Biochemist: How does a binder suit a surface where aromatic rings sit among charged groups, given that covering a charge costs it its water? The target is a YkgJ family cysteine cluster protein: MDKQFWKSGLNFSCTRCSACCRFDPGFVFLSEHDLSRLLEWATMPKDEFIKVYCRWVPKDDGFEYLSLKEKPNYDCILWDDGCKAYTARPRQCSDFPFWNSILSSKDMWDINARYCPGMGKGEFYSAEKIEKILTRRKAEPCIKRRVD

The starting minibinder is: MEVMLNITLKMYQNPGSDKMLKKTYKEGVKQTKSVIKDSDDQDSKSNARDFLKELKKVYKELKKEKNVRRRFFILRRLDKALDKFMQ

Predicted complex (target, then binder):
């Protein structure tokens, strides 16, 4: 396994193609930091934002986790001809493609790069910068609550 | 964890082949159930159960979808699950 194929750095810039927001985006789990930024962007009360834009997702650990909703067509709830909250995107979205899974091997990176036009181009990210991104994500745990 | 990453990679490698997707799915389910059964760590068991749920949902959607590009983004849901576990 290529443990740190990205030691010499990687290139990436988002082209805003919306592919990751559309047609079955899956879960977008939020940390408290993510929620705070989204609330500031939305300028609405926390309870209202959660009711309108989020859902609680039960997991097999006895907790449920806060995620953004999807529209009926499986687009992200915040997508409307682009991400409405682009400047306040959750870390999961704003840190893409620097996810632990995508960085686990060169093969995983290359497969994702096939469908993301900004991977391998644009801004240079040093190994140090990538490490900071990963460390920050680890320090911002997902919002959860116990299932009663 | 390495098992579930390998399943995900294999699913990605042949998104246009119904035969290979079905084969990889069946093996992936078996391997993930083995992780659930054999792991001593509750976090690992929990993550593997969640991955199994996601794998089943993803495969159900892959069967409905013929477009290879759309299949890729359906499969990326497995990446999202794995990224969460690895934090």
């Amino acid at each position: 396994m290529d443990k740190q194929f990205w030691k010499s750095g990687l290139n990436f810039s988002c082209t805003r193609c919306s592919a990751c927001c559309r047609f079955d985006p899956g879960f977008v789990f939020l940390s408290e930091h993510d929620l705070s930024r989204l609330l500031e962007w939305a300028t609405m009360p926390k309870d209202e934002f959660i009711k309108v834009y989020c859902r609680w997702v039960p997991k097999d650990d006895g907790f449920e986790y806060l995620s953004l909703k999807e529209k009926p067509n499986y687009d992200c709830i915040l997508w409307d001809d682009g991400c409405k909250a682009y400047t306040a995107r959750p870390r999961q979205c704003s840190d893409f493609p620097f996810w632990n899974s995508i960085l686990s091997s060169k093969d995983m990176w290359d497969i994702n790069a096939r469908y993301c036009p900004g991977m391998g181009k644009g801004e240079f990210y040093s190994a140090e910068k990538i490490e900071k991104i990963l460390t920050r994500r680890k320090a911002e745990p997902c919002i959860k609550r116990r299932v009663d | 964890m390495e098992v579930m990453l390998n399943i995900t990679l294999k699913m990605y490698q042949n998104p246009g082949s119904d035969k290979m997707l079905k084969k990889t799915y069946k093996e992936g389910v078996k391997q993930t159930k083995s992780v659930i059964k054999d792991s001593d760590d509750q976090d690992s068991k929990s993550n593997a159960r969640d991955f199994l749920k996601e794998l089943k949902k993803v495969y159900k959607e892959l069967k409905k979808e013929k477009n290879v590009r759309r299949r890729f983004f359906i499969l990326r849901r497995l990446d999202k699950a794995l990224d969460k576990f690895m934090q």

Structural biologist: Every structure and effect here is predicted, and none comes from measurement.

Biochemist: The binder's Phe72, in helix 4, rests against the target's Ile111, Asn112 and Tyr115. Is binding enhanced by mutating phenylalanine 72 to serine?

Structural biologist: No, predicted binding is diminished, so phenylalanine stays. Serine hydrogen-bonds to Tyr115 but loses the other two neighbors, probably because it is too small to cover that helical patch.

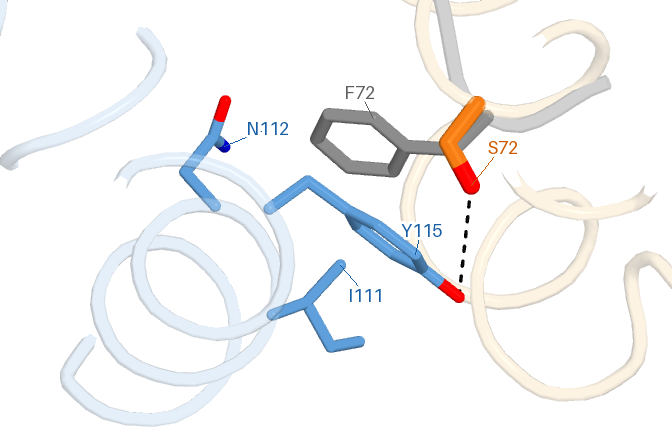
Phenylalanine 72 to serine, with the old side chain gray, the new one orange, and target Ile111, Asn112 and Tyr115 blue. Dashes in these pictures mark polar contacts in a single prediction; the text follows the consensus of the predictions, so the two can differ.

Biochemist: On the same binder helix, Asp83 touches target Trp99, hydrogen-bonds to Asn100 and forms a salt bridge with Arg137. How should aspartate 83 to serine rank?

Structural biologist: Below the start in predicted binding, so aspartate stays. Serine only grazes target Trp99 and Ser101, apparently lacking the reach and charge for those polar links.

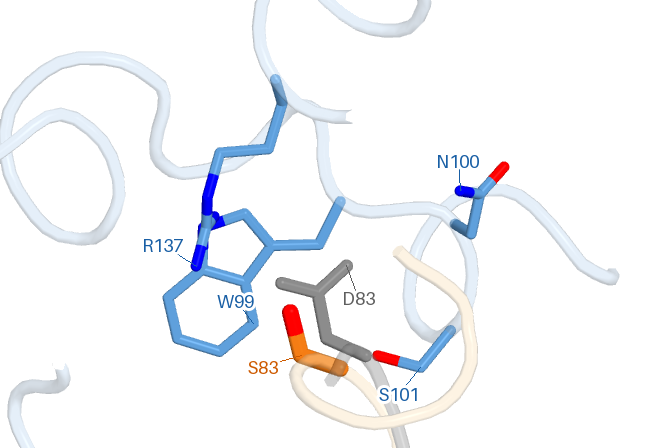
Aspartate 83 to serine, with target Trp99, Asn100, Ser101 and Arg137.

Biochemist: A turn away, the binder's Asp79 touches target Trp99 and hydrogen-bonds to Ser101 and Asn112. Would binding be better or worse after aspartate 79 to leucine?

Structural biologist: Better in the predictions, making this the best design so far. Leucine keeps the backbone hydrogen bond to target Ser101 and nestles against it and Met108. Nonpolar contact, without a charge to bury, may outweigh the lost side-chain hydrogen bonds.

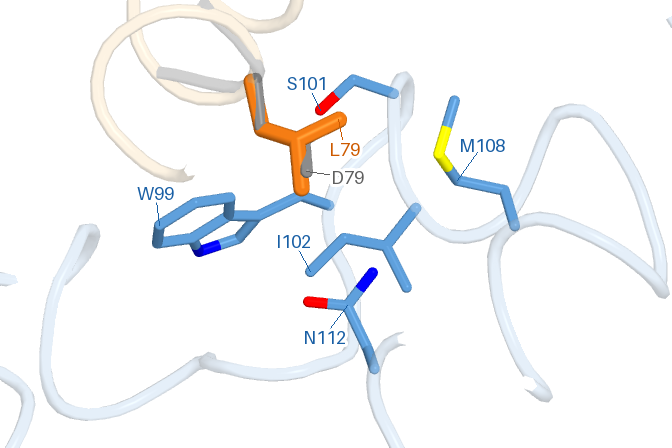
Aspartate 79 to leucine, with target Trp99, Ser101, Met108 and Asn112.

Biochemist: The binder's terminal Gln87 brushes target Asn100, Arg137 and Lys138. True or false: glutamine 87 to asparagine weakens binding.

Structural biologist: False; predicted binding barely shifts, and glutamine stays. Asparagine hydrogen-bonds to Asn100, perhaps merely replacing a bond to water.

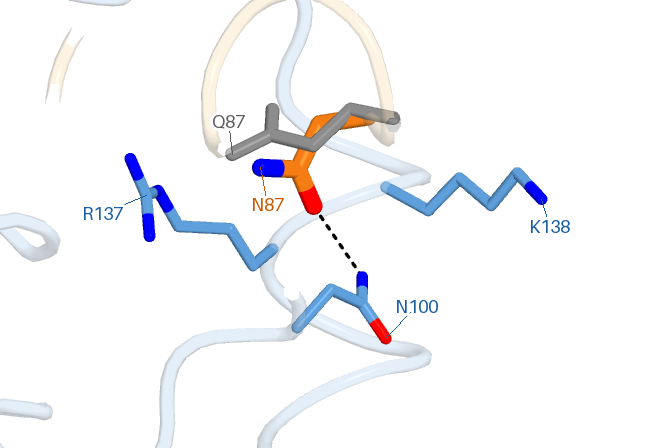
Glutamine 87 to asparagine, with target Asn100, Arg137 and Lys138.

Biochemist: Ala81, in binder helix 4, has no consistent partner on the target. If I introduce alanine 81 to leucine, does binding go down?

Structural biologist: No, it is predicted to go up, and Leu81 is carried forward with Leu79. The longer side chain reaches target Phe27, probably shielding that loop's aromatic ring from water.

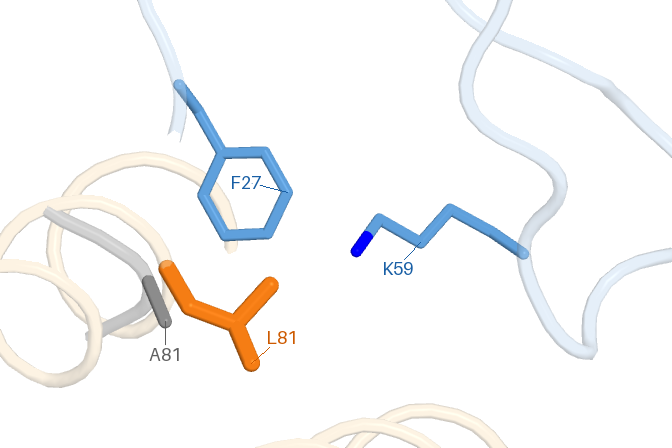
Alanine 81 to leucine, with target Phe27 and Lys59.

Biochemist: Ile74, also in binder helix 4, just skims target Phe23. Could isoleucine 74 to serine give a tighter hold?

Structural biologist: No, the modelled hold stays similar, so isoleucine remains. Serine skims target Phe23 and Pro25, suggesting that neither side chain contributes much.

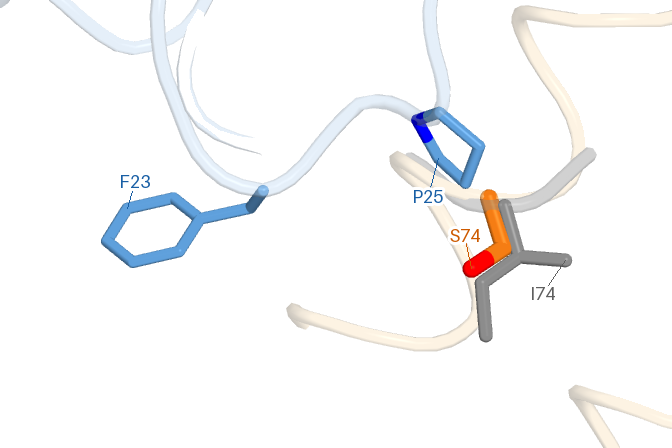
Isoleucine 74 to serine, with target Phe23 and Pro25.

Biochemist: Next door in the binder, Phe73 lies against target Ala19, Phe23 and Tyr115. Does phenylalanine 73 to tyrosine enhance binding?

Structural biologist: No, predicted binding is essentially unaltered, and the mutation is dropped. Tyrosine keeps Ala19 and Phe23 but loses Tyr115, a contact that seems dispensable at this position.

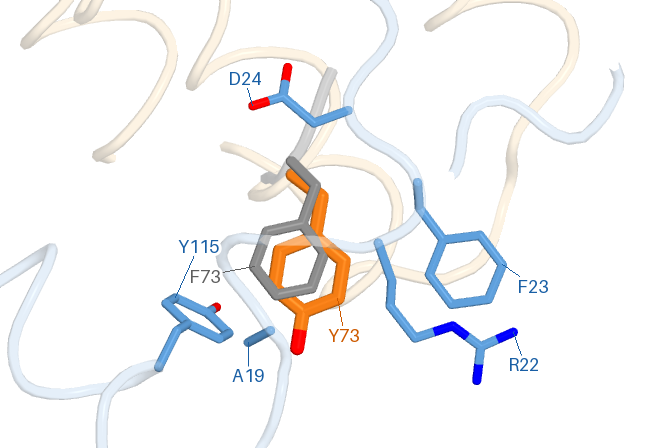
Phenylalanine 73 to tyrosine, with target Ala19, Phe23 and Tyr115.

Biochemist: Glu61, in binder helix 3, hardly reaches target Tyr74. Where does glutamate 61 to leucine rank against the best design so far?

Structural biologist: Level with it in the predictions, so glutamate stays. Leucine hardly reaches Tyr74 either, and probably buries little extra surface.

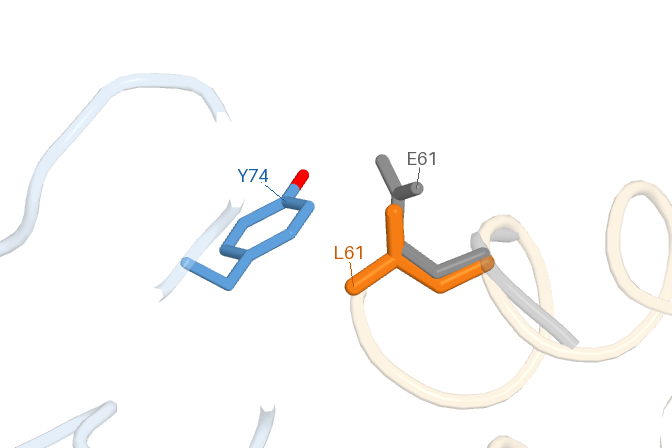
Glutamate 61 to leucine, with target Tyr74.

Biochemist: Arg49, on that same binder helix, forms a salt bridge with target Asp60. Would arginine 49 to lysine bind better or worse?

Structural biologist: Neither, binding is expected to be similar, and arginine remains. Lysine touches Asp60 without the salt bridge, so that pairing may be worth little.

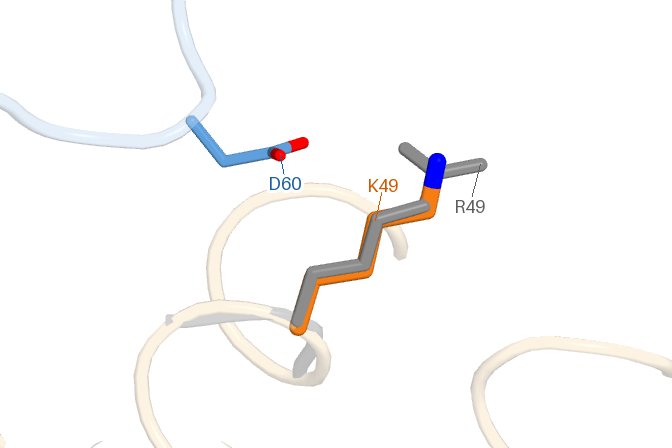
Arginine 49 to lysine, with target Asp60.

Biochemist: Back to the binder's Phe73, whose ring meets target Ala19, Phe23 and Tyr115. True or false: phenylalanine 73 to leucine makes it a weaker binder.

Structural biologist: False; computed binding hardly moves, and phenylalanine stays. Leucine retains only Phe23. All three side chains at this position share that contact, which suggests that an aromatic ring is not required here.

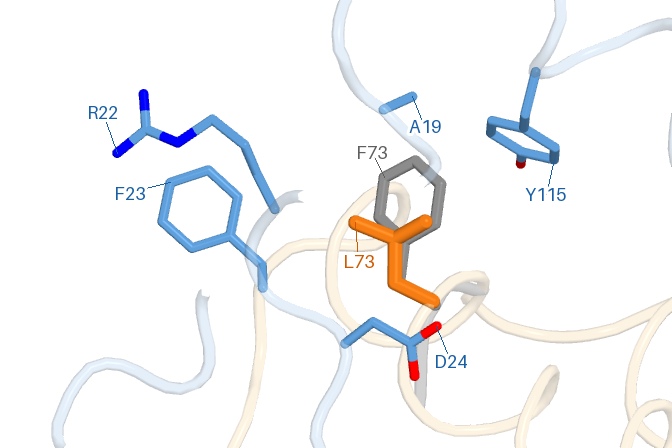
Phenylalanine 73 to leucine, with target Ala19, Phe23 and Tyr115.

Biochemist: With Leu81 in place, the binder's Gln87 still brushes target Asn100, Arg137 and Lys138. If I introduce glutamine 87 to asparagine now, does binding go down?

Structural biologist: No, it is predicted to hold steady, and this step is not kept. Asparagine hydrogen-bonds to Asn100 and contacts Arg137, but binder helix 4 loses some packing elsewhere, possibly offsetting that.

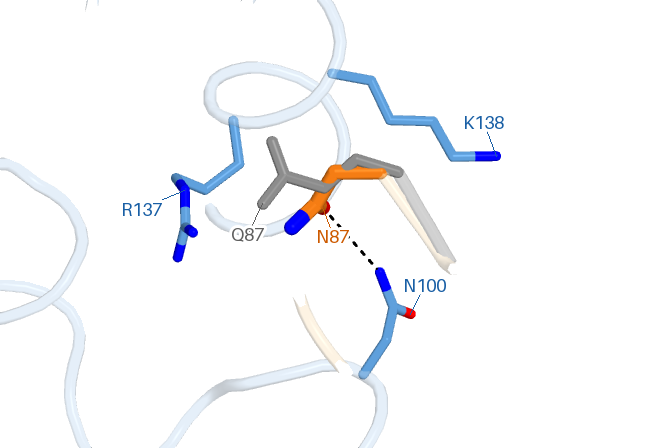
Glutamine 87 to asparagine, beside target Asn100, Arg137 and Lys138.

Biochemist: Over in binder helix 1, Gln13 makes only glancing contact with target Asp107 and Ile111. Could glutamine 13 to lysine tighten the hold?

Structural biologist: No, the expected hold stays similar, so glutamine remains. Lysine forms a salt bridge with Asp107, but the attraction may only repay the cost of pulling water from both charges.

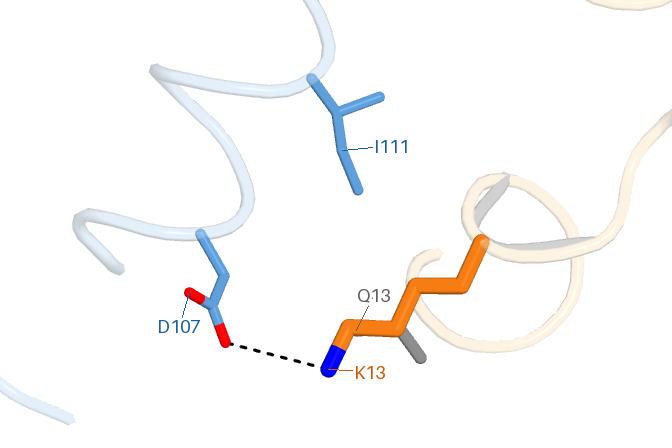
Glutamine 13 to lysine, with target Asp107 and Ile111.

Biochemist: From that same loose contact with target Asp107 and Ile111, is binding enhanced by glutamine 13 to leucine?

Structural biologist: No, modelled binding is essentially unaltered, and glutamine stays again. Leucine leans on Ile111. Since neither a charge nor a nonpolar group helps, the position probably lies too near the rim to matter much.

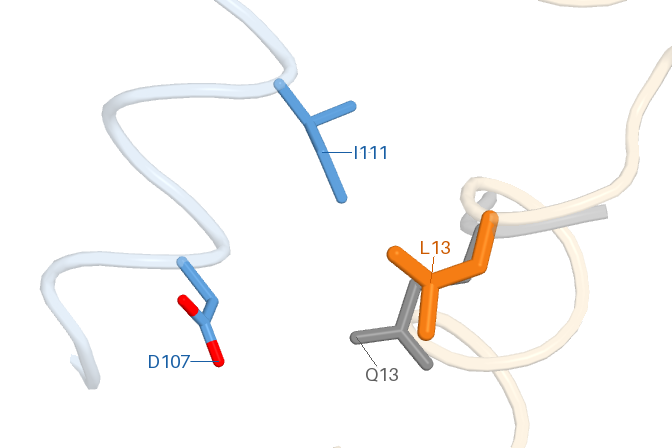
Glutamine 13 to leucine, with target Asp107 and Ile111.

Biochemist: Beside it in the binder, Tyr12 sits against target Met108 and Ile111. How should tyrosine 12 to methionine rank against the best design so far?

Structural biologist: Above it in predicted binding, so Met12 joins the two leucines. Methionine keeps only Ile111. Elsewhere, binder Asp83 gains a hydrogen bond to the backbone of target Ser101, while binder Arg76 leaves target Trp99. A slimmer, flexible side chain might let the helices settle more comfortably, but the contacts alone do not explain the gain.

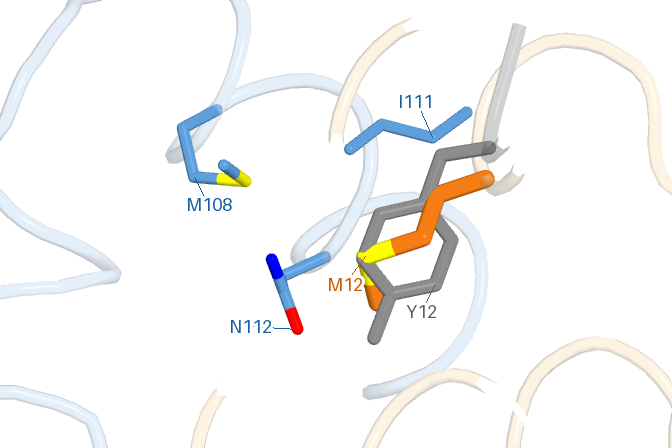
Tyrosine 12 to methionine, with target Met108, Ile111 and Asn112.

Biochemist: Arg70, early in binder helix 4, rests on target Phe23. Would binding be better or worse after arginine 70 to glycine?

Structural biologist: Neither, it is predicted to be similar, and arginine is retained. Glycine makes no lasting contact with the target, so the arginine's touch on Phe23 apparently adds little.

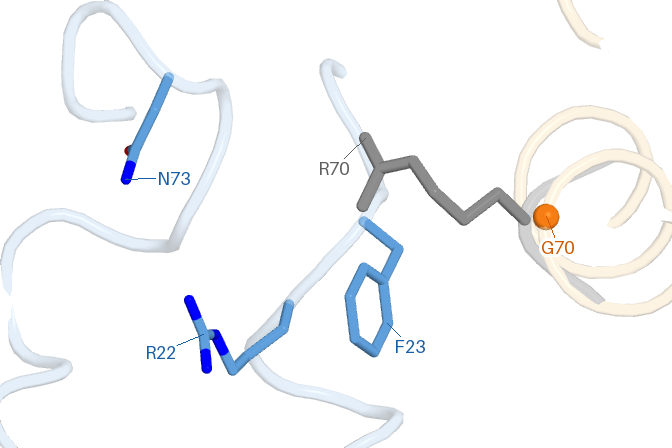
Arginine 70 to glycine, with target Arg22, Phe23 and Asn73.

Biochemist: In the design carrying Met12, the binder's Gln87 grazes target Arg137, Lys138, Glu140 and Cys142. True or false: glutamine 87 to asparagine weakens binding here.

Structural biologist: False; predicted binding barely shifts, so glutamine stays. Asparagine again hydrogen-bonds to target Asn100, a bond that seems to bring no net benefit in any of these backgrounds.

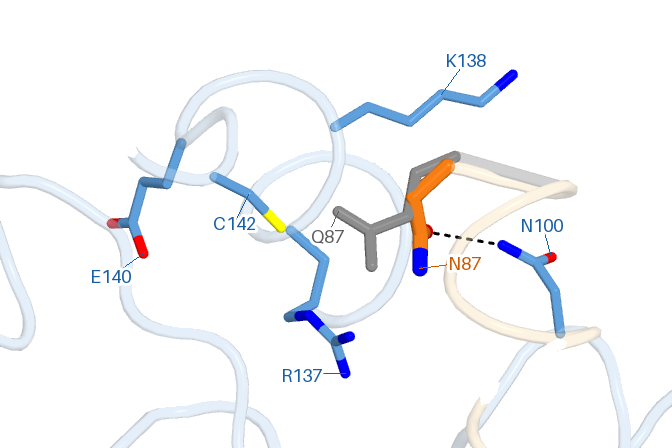
Glutamine 87 to asparagine, with target Asn100, Arg137, Lys138, Glu140 and Cys142.

Biochemist: Which design ranks highest overall?

Structural biologist: The one combining aspartate 79 to leucine, alanine 81 to leucine and tyrosine 12 to methionine. It is predicted to bind far better than the start, and its interface is modelled with confidence. Its sequence is: MEVMLNITLKMMQNPGSDKMLKKTYKEGVKQTKSVIKDSDDQDSKSNARDFLKELKKVYKELKKEKNVRRRFFILRRLLKLLDKFMQ

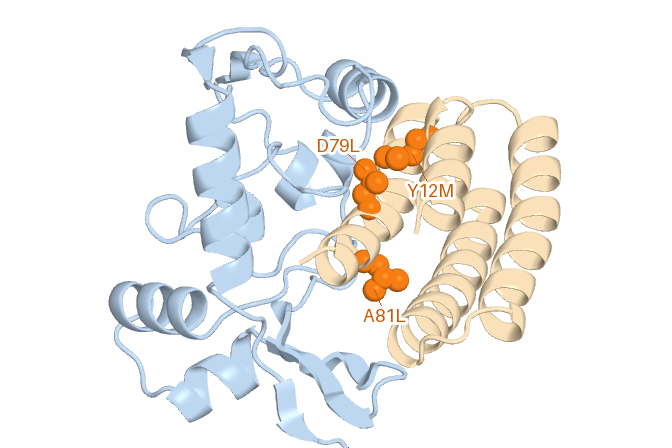
The whole final complex, with the target pale blue, the binder pale orange, and the side chains that differ from the start as orange spheres.

Biochemist: So what does this target want from a binder?

Structural biologist: The predictions favor an interface carried mainly by binder helix 4, with support from helix 1. Position 72 suits a large nonpolar side chain, here phenylalanine, across target Ile111, Asn112 and Tyr115. Position 79 prefers leucine to aspartate beside target Met108, and position 12 prefers methionine to tyrosine against target Ile111. Leucine also beats alanine at 81, although its contact with target Phe27 does not persist in the final model, leaving the reason uncertain. The favored polar anchor is aspartate at 83, which links to target Arg137 and the backbone of Asn100 and Ser101.

The predictions argue against shrinking binder position 72 or 83 to serine. They are indifferent to the mutations at 13, 49, 61, 70, 73, 74 and 87, so an extra hydrogen bond or salt bridge at the rim is not by itself a reason to expect tighter binding.